The surface that the binder covers on its target, an LprI family lysozyme inhibitor from an unclassified Pseudomonas, is mostly helical, with a short loop alongside. It presents methionine, leucine and isoleucine side chains together with several charged residues, most of them acidic. The binder is a 117-residue nanobody (VHH) that meets this surface with its CDR loops and part of its framework.

Target sequence: MDKASSTVAMSSCIQAETQLQDQRLNKVYKQLITKLESGPQKSLRDVQRQWIAYRDANCKFHVQASGGTMAQLEGGMCVLDMTRERAAELERVLSPGQ

Starting nanobody sequence: EVQLVESGGGLVQPGGSLRLSCAASGGTISNSIMGWFRQAPGKEREFVAAIKVSRGSTAYADSVKGRFTISADNSKNTAYLQMNSLKPEDTAVYYCAKLLDDGDFDWGQGTLVTVSS

The predicted pose of the binder on its target:
């Protein structure tokens, strides 16, 4: 087993968790879209589009600012963290009386 | 080269808790990804948890989610692994690791955790 296998194990775990958080986010987004009136619904679509663009740009910056294998892991952890936080945020909008 | 020293291992009953520490010297951990790995006898080294110290972002292996918490204290240049609800399958030597720019790690010497009745 070479030394890169530990980095691969870490990266694989981050990617798997990100897929779960992405699914979580898409689920709550669809629930909110179905529940909201047309005005707030349009607002959520616009905000989510802007949020995706911001997440991708922000995490790309972190990758560019770093180098080597650390850059890949940093970018992956950035996407995971931001996606997890966004899913929780939208779940709070859905939960407390909506 | 950063030197990493683990501590806090020992014998504990199933359901018990332990807190592992990883003190770093010869360099700061503040801009690093720190990790915990473990190796049970006859098995390959397994990823446990990681933290990007500057952001506090964490990731966990499925086998430890909800039971283990990785953290770090920049002022003490130390990473931690809080292990709760320990199971016999958690028995292993636990290694602290600091990710290097080339994708390799600086490794600690390891600390033994034994979970047994």
């Amino acid at each position: 087993m070479d030394k890169a296998s530990s980095t691969v194990a870490m990266s694989s775990c981050i990617q798997a968790e990100t897929q779960l958080q992405d699914q979580r986010l898409n689920k709550v987004y669809k629930q909110l879209i179905t529940k909201l009136e047309s005005g707030p619904q349009k607002s959520l679509r616009d905000v989510q589009r802007q949020w995706i663009a911001y997440r991708d740009a922000n995490c790309k910056f972190h990758v560019q600012a770093s180098g080597g294998t650390m850059a890949q892991l940093e970018g992956g952890m950035c996407v995971l963290d931001m996606t997890r936080e966004r899913a929780a945020e939208l779940e709070r909008v859905l939960s407390p009386g909506q | 080269e950063v030197q990493l020293v683990e501590s806090g291992g020992g014998l504990v009953q199933p359901g018990g808790s332990l807190r592992l520490s990883c003190a770093a010297s010869g360099g700061t951990i503040s801009n690093s990804i720190m990790g915990w790995f473990r190796q049970a006898p006859g098995k390959e080294r397994e990823f446990v948890a990681a933290i990007k110290v500057s952001r506090g972002s964490t990731a966990y292996a499925d086998s430890v989610k909800g039971r283990f918490t990785i953290s770090a204290d920049n002022s003490k240049n130390t990473a931690y692994l809080q292990m709760n609800s320990l199971k016999p399958e958690d028995t292993a030597v636990y290694y602290c690791a600091k990710l290097l720019d080339d994708g390799d790690f600086d490794w600690g010497q390891g600390t033994l955790v034994t979970v047994s009745s």

All structures are modelled, and all effects on binding are predicted from them rather than measured. Residues are numbered sequentially along each chain, not by an antibody scheme. In each round, mutations are made in the best design so far and judged against it.

Round 1 makes A50R/T58E in CDR2, where A50 rests against target M10 and T58 forms a backbone hydrogen bond to target R84. If we introduce this pair, predicted binding becomes far looser, and the starting design is kept. The mutant cannot be placed on the target with confidence, so its contacts are unknown. A long, charged arginine may fit poorly where alanine meets methionine, but the effects of the two mutations cannot be separated.

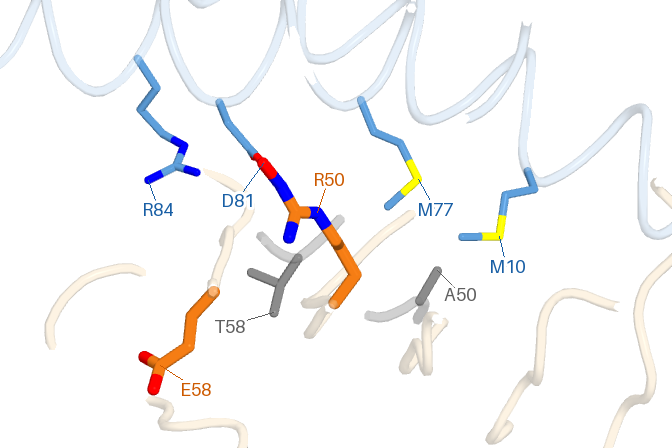
A50R/T58E with target M10, M77, D81 and R84, showing old side chains in gray, new ones in orange and target residues in blue. The close-ups each come from a single predicted structure, whose polar contacts are dashed; a bond that most other predictions lack is treated as absent in the text.

Round 2 combines S57H/F105S. S57 in CDR2 lies against target D81, and F105 in CDR3 covers target S6, T7 and M10. The predicted call is worse, and the pair is dropped. H57 reaches target M77, C78 and D81, but S105 only grazes target S6, and the salt bridge from binder R55 to target D81 is among the contacts lost. Removing the aromatic ring from the helix face is a plausible cause, although the histidine may share the blame.

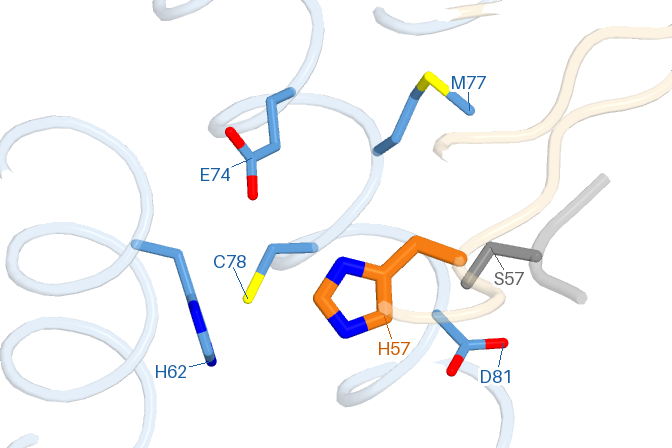
S57H with target H62, E74, M77, C78 and D81.

Round 3 reverses a charge in CDR3 with D101R, at a residue that only brushes target T69 and M70. The binder with D101R is predicted to be a comparable hit to the best design so far and is not retained. R101 hydrogen bonds to the backbone of target S66 and makes backbone hydrogen bonds with target T69 and M70. Added hydrogen bonds along this loop may bring little because they replace bonds to water.

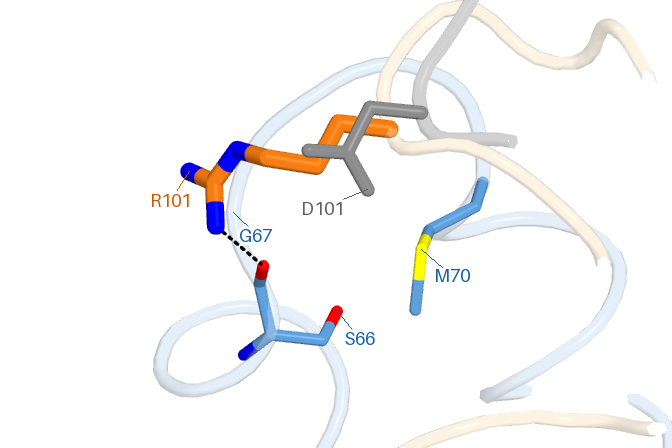
D101R with target S66, G67 and M70.

Round 4 tests R55K in CDR2, where the arginine hydrogen bonds to target H62 and forms a salt bridge with target D81. With this mutation, modelled binding is essentially unaffected, and R55 stays. Lysine preserves the salt bridge but gives up the bond to H62, which suggests that this bond is dispensable.

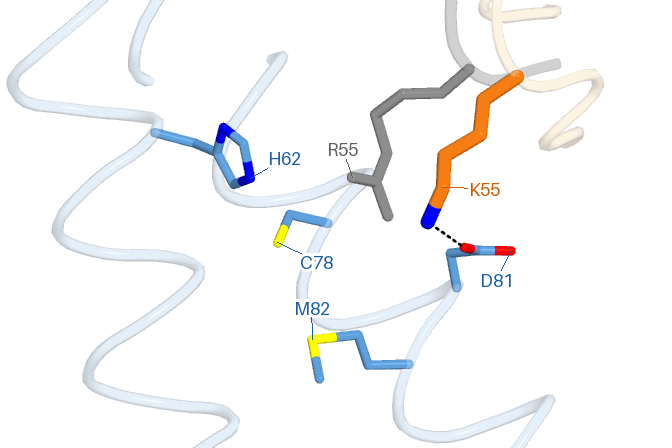
R55K with target H62, C78, D81 and M82.

Round 5 makes S57R, replacing the serine that lies against target D81. The binder bearing S57R is expected to engage the target about as tightly as the best design so far, which stands. R57 contacts target M77 and C78 and forms a salt bridge with D81, while binder R55 loses its own bridge to that aspartate. One arginine appears simply to take over from the other.

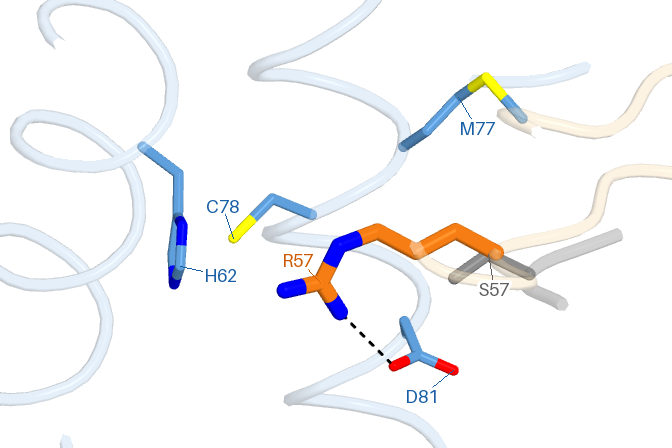
S57R with target H62, M77, C78 and D81.

Round 6 makes R55H, at the arginine linked to target H62 and D81. If we introduce histidine here, we see steady predicted binding, and the mutation is set aside. H55 rests on H62 and hydrogen bonds to it, while binder A50 and S57 gain contact with target M77. These contacts may make up for the missing salt bridge, so a full positive charge seems unnecessary here.

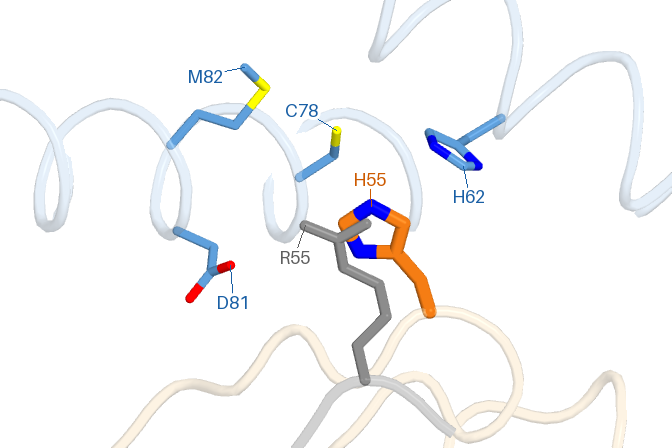
R55H with target H62, C78, D81 and M82.

Round 7 tests S57T, which adds a methyl group to the serine beside target D81. The computed call is better, and this becomes the best design so far. T57 sits against target M77, L80 and D81 and hydrogen bonds to D81. Binder R55 also gains a salt bridge with target E85, binder A59 meets target I14, and binder D62 no longer lies near the like charge of target E17. Threonine probably suits this mixed patch by offering a methyl to the nonpolar residues and a hydroxyl to the aspartate.

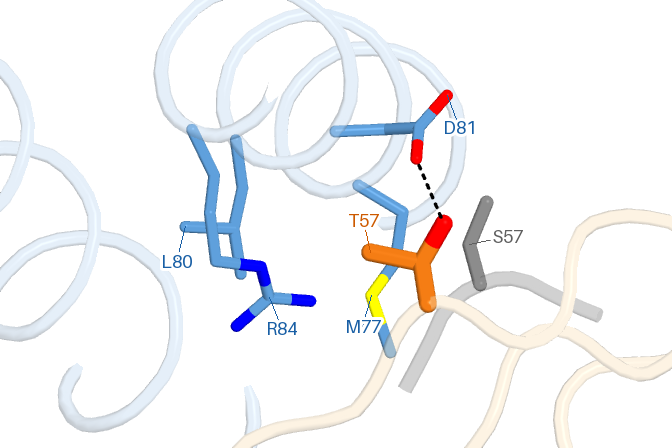
S57T with target M77, L80, D81 and R84.

Round 8 makes I33Q in CDR1, where the isoleucine nestles among target M10, L73, E74 and M77. The binder with I33Q is predicted to be a far weaker hit, so I33 is kept. Q33 still touches M10, L73 and M77 and even hydrogen bonds to the L73 backbone, while binder F37 loses contact with M10. The likely cost is burial of a polar amide among hydrophobic side chains, which the new bond does not repay.

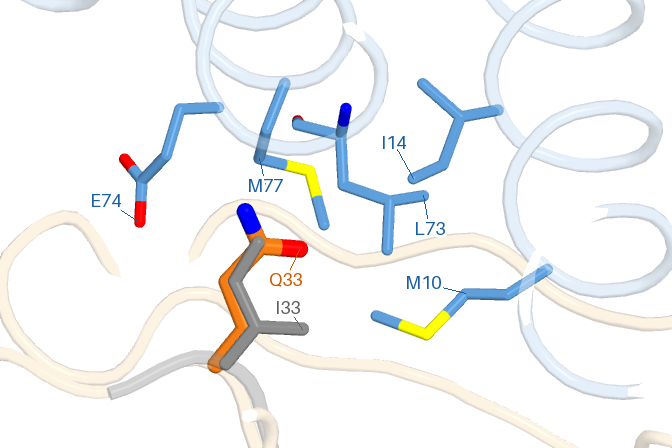
I33Q with target M10, I14, L73, E74 and M77.

Round 9 tests T57Y, replacing the threonine that contacts target M77 and L80 and hydrogen bonds to target D81. Predicted binding is about unchanged by this mutation, and T57 stays. Y57 lies along target M77, C78 and D81, and binder R55 trades its salt bridges for contact with target H62. The broad ring may compensate for the lost L80 contact and D81 hydrogen bond, so neither appears indispensable.

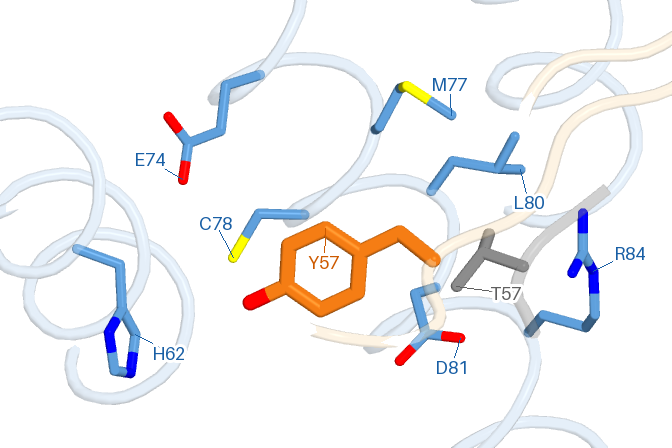
T57Y with target H62, M77, C78, L80 and D81.

Round 10 combines R55I/D102Y. R55 pairs with target D81 and E85, whereas D102 in CDR3 hardly reaches target T69. The binder bearing both is modelled to engage the target about as tightly as the best design so far, and neither is adopted. I55 rests on D81, Y102 rests on T69, and binder D101 gains a hydrogen bond to T69. Either the salt bridges are worth little or the new contacts offset their loss.

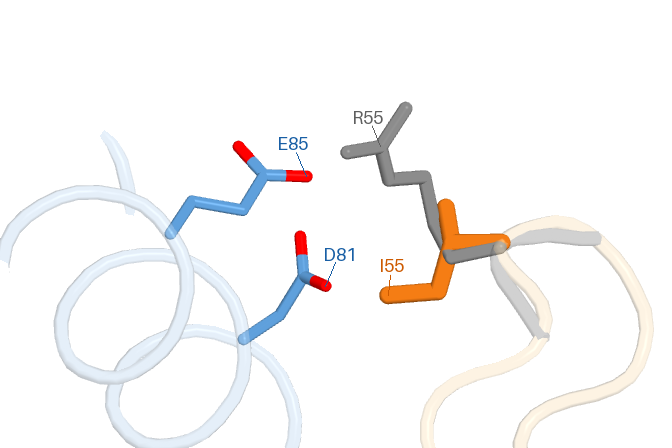
R55I with target D81 and E85.

Round 11 makes L100Y/D101Q in CDR3, where L100 skims target M70 and D101 skims target T69 and M70. If we introduce the pair, computed binding holds steady, and the design is left as it was. Both new residues remain marginal to the interface, although binder D102 gains a backbone hydrogen bond with T69 and contact with M70. The mutated side chains probably engage too little of the target for their identity to matter much.

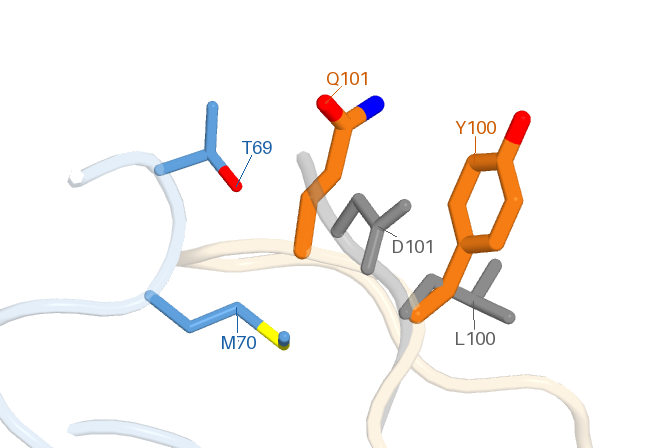
L100Y/D101Q with target T69 and M70.

Round 12 tests R55S, shortening the residue that forms salt bridges with target D81 and E85. The predicted call is worse, and R55 is retained. S55 scarcely reaches D81, and no new contact replaces the bridges. Since lysine, histidine and, alongside D102Y, isoleucine are tolerated, the position seems to need enough reach to meet the target more than it needs a particular charge.

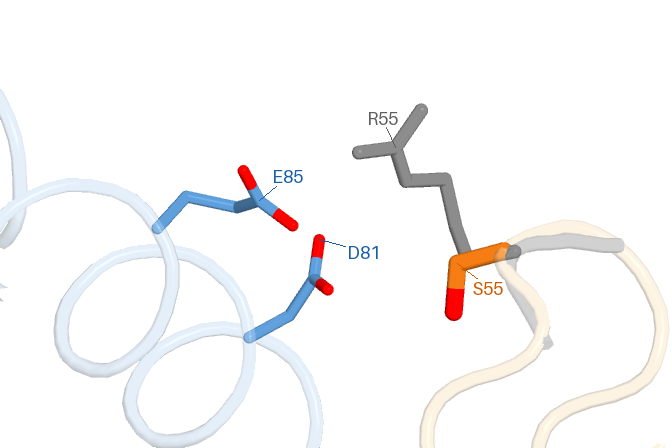
R55S with target D81 and E85.

Round 13 makes A59L in CDR2, where the alanine touches target I14. The binder with A59L is a comparable hit in the prediction and is not carried forward. Leucine spreads over target C13, I14 and E17, but binder I33, F37 and K52 lose contact with target L73, M10 and M77, respectively. The local gain may be cancelled by a poorer fit nearby.

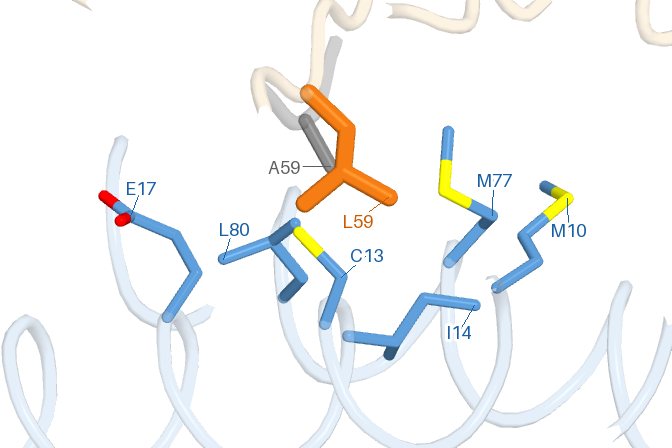
A59L with target M10, C13, I14 and E17.

Round 14 combines G103L/F105L in CDR3. G103 makes a backbone hydrogen bond to target T7, and F105 covers target S6, T7 and M10. With this pair, predicted binding improves, and both mutations join S57T in the best design so far. L103 forms a backbone-to-backbone hydrogen bond with target A4, while L105 makes a backbone hydrogen bond to target K3 and stays against S6 and T7. Binder D102 gains backbone hydrogen bonds to target T7 and T69, although some packing is lost elsewhere. The pattern suggests that CDR3 settles differently against the target, but neither mutation can be credited alone.

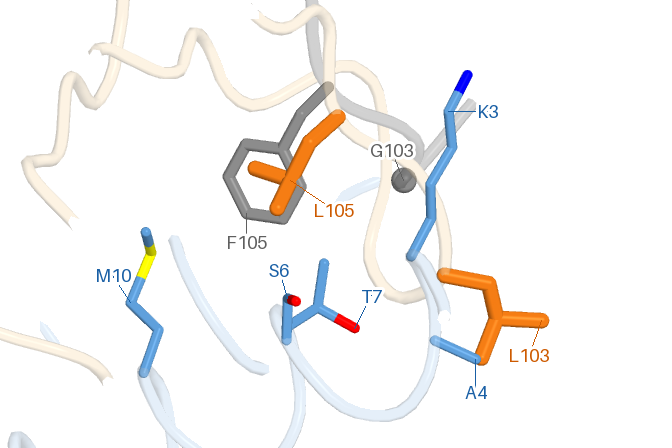
G103L/F105L with target K3, A4, S6, T7 and M10.

Round 15 tests L99M in CDR3, where the leucine lies against target M70 and L73. The binder bearing L99M is predicted to engage the target more tightly than the best design so far, and takes its place. M99 keeps L73, leaves M70 and reaches target T7 and M10. The longer, unbranched side chain probably bridges the two helices more easily while keeping the site nonpolar.

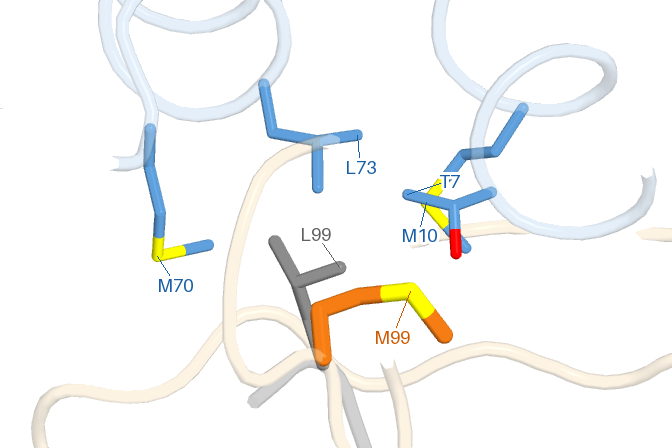
L99M with target T7, M10, M70 and L73.

Round 16 makes the reversion T57S, at the threonine that contacts target M77 and L80 and hydrogen bonds to target D81. If we restore serine, we see looser predicted binding, so T57 remains. S57 still touches M77 and D81 but lacks the L80 contact and the hydrogen bond, and binder R55 loses its bridge to target E85. This mirrors round 7 and suggests that serine is too small to fill the site.

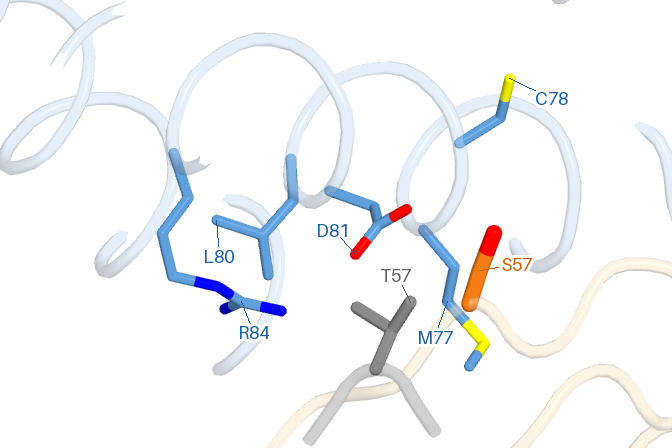
T57S with target M77, C78, L80, D81 and R84.

The best design overall is the one from round 15, which carries S57T/L99M/G103L/F105L. It is predicted to bind far better than the starting nanobody, and its interface is modelled with confidence.

Final nanobody sequence: EVQLVESGGGLVQPGGSLRLSCAASGGTISNSIMGWFRQAPGKEREFVAAIKVSRGTTAYADSVKGRFTISADNSKNTAYLQMNSLKPEDTAVYYCAKMLDDLDLDWGQGTLVTVSS

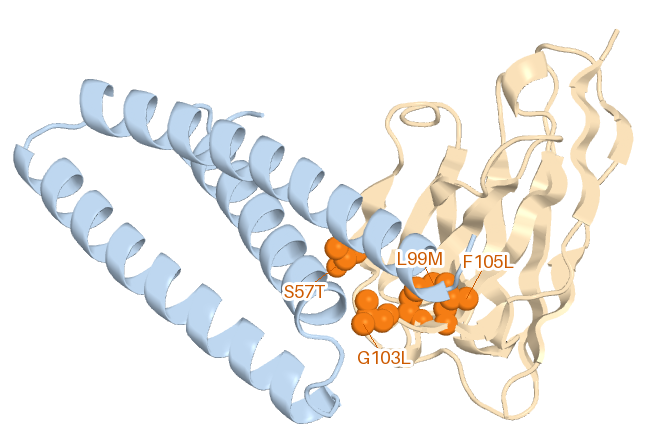
The final complex, with the target in pale blue, the binder in pale orange and the side chains that differ from the start as orange spheres.

The predictions favor a binder that covers the hydrophobic patch of target M10, L73 and M77 with nonpolar side chains. Isoleucine at binder position 33 and methionine at 99 serve this purpose, with F37, F47 and A50 also meeting target M10. Where the patch borders target D81, binder position 57 does best with an uncharged side chain larger than serine, either threonine or, about equally, tyrosine. Binder position 55 needs enough length to reach target D81 or H62 but accepts varied chemistry. Against the target's N-terminal helix, leucines at binder positions 103 and 105 are favored as a pair, whereas the changes tried at 100 to 102 make little difference.

The predictions argue against a polar amide at binder position 33, serine at 55 or 57, and the combinations A50R/T58E and S57H/F105S. They do not reliably reward an extra hydrogen bond or salt bridge, and favor instead side chains whose size and polarity match the part of the target they cover.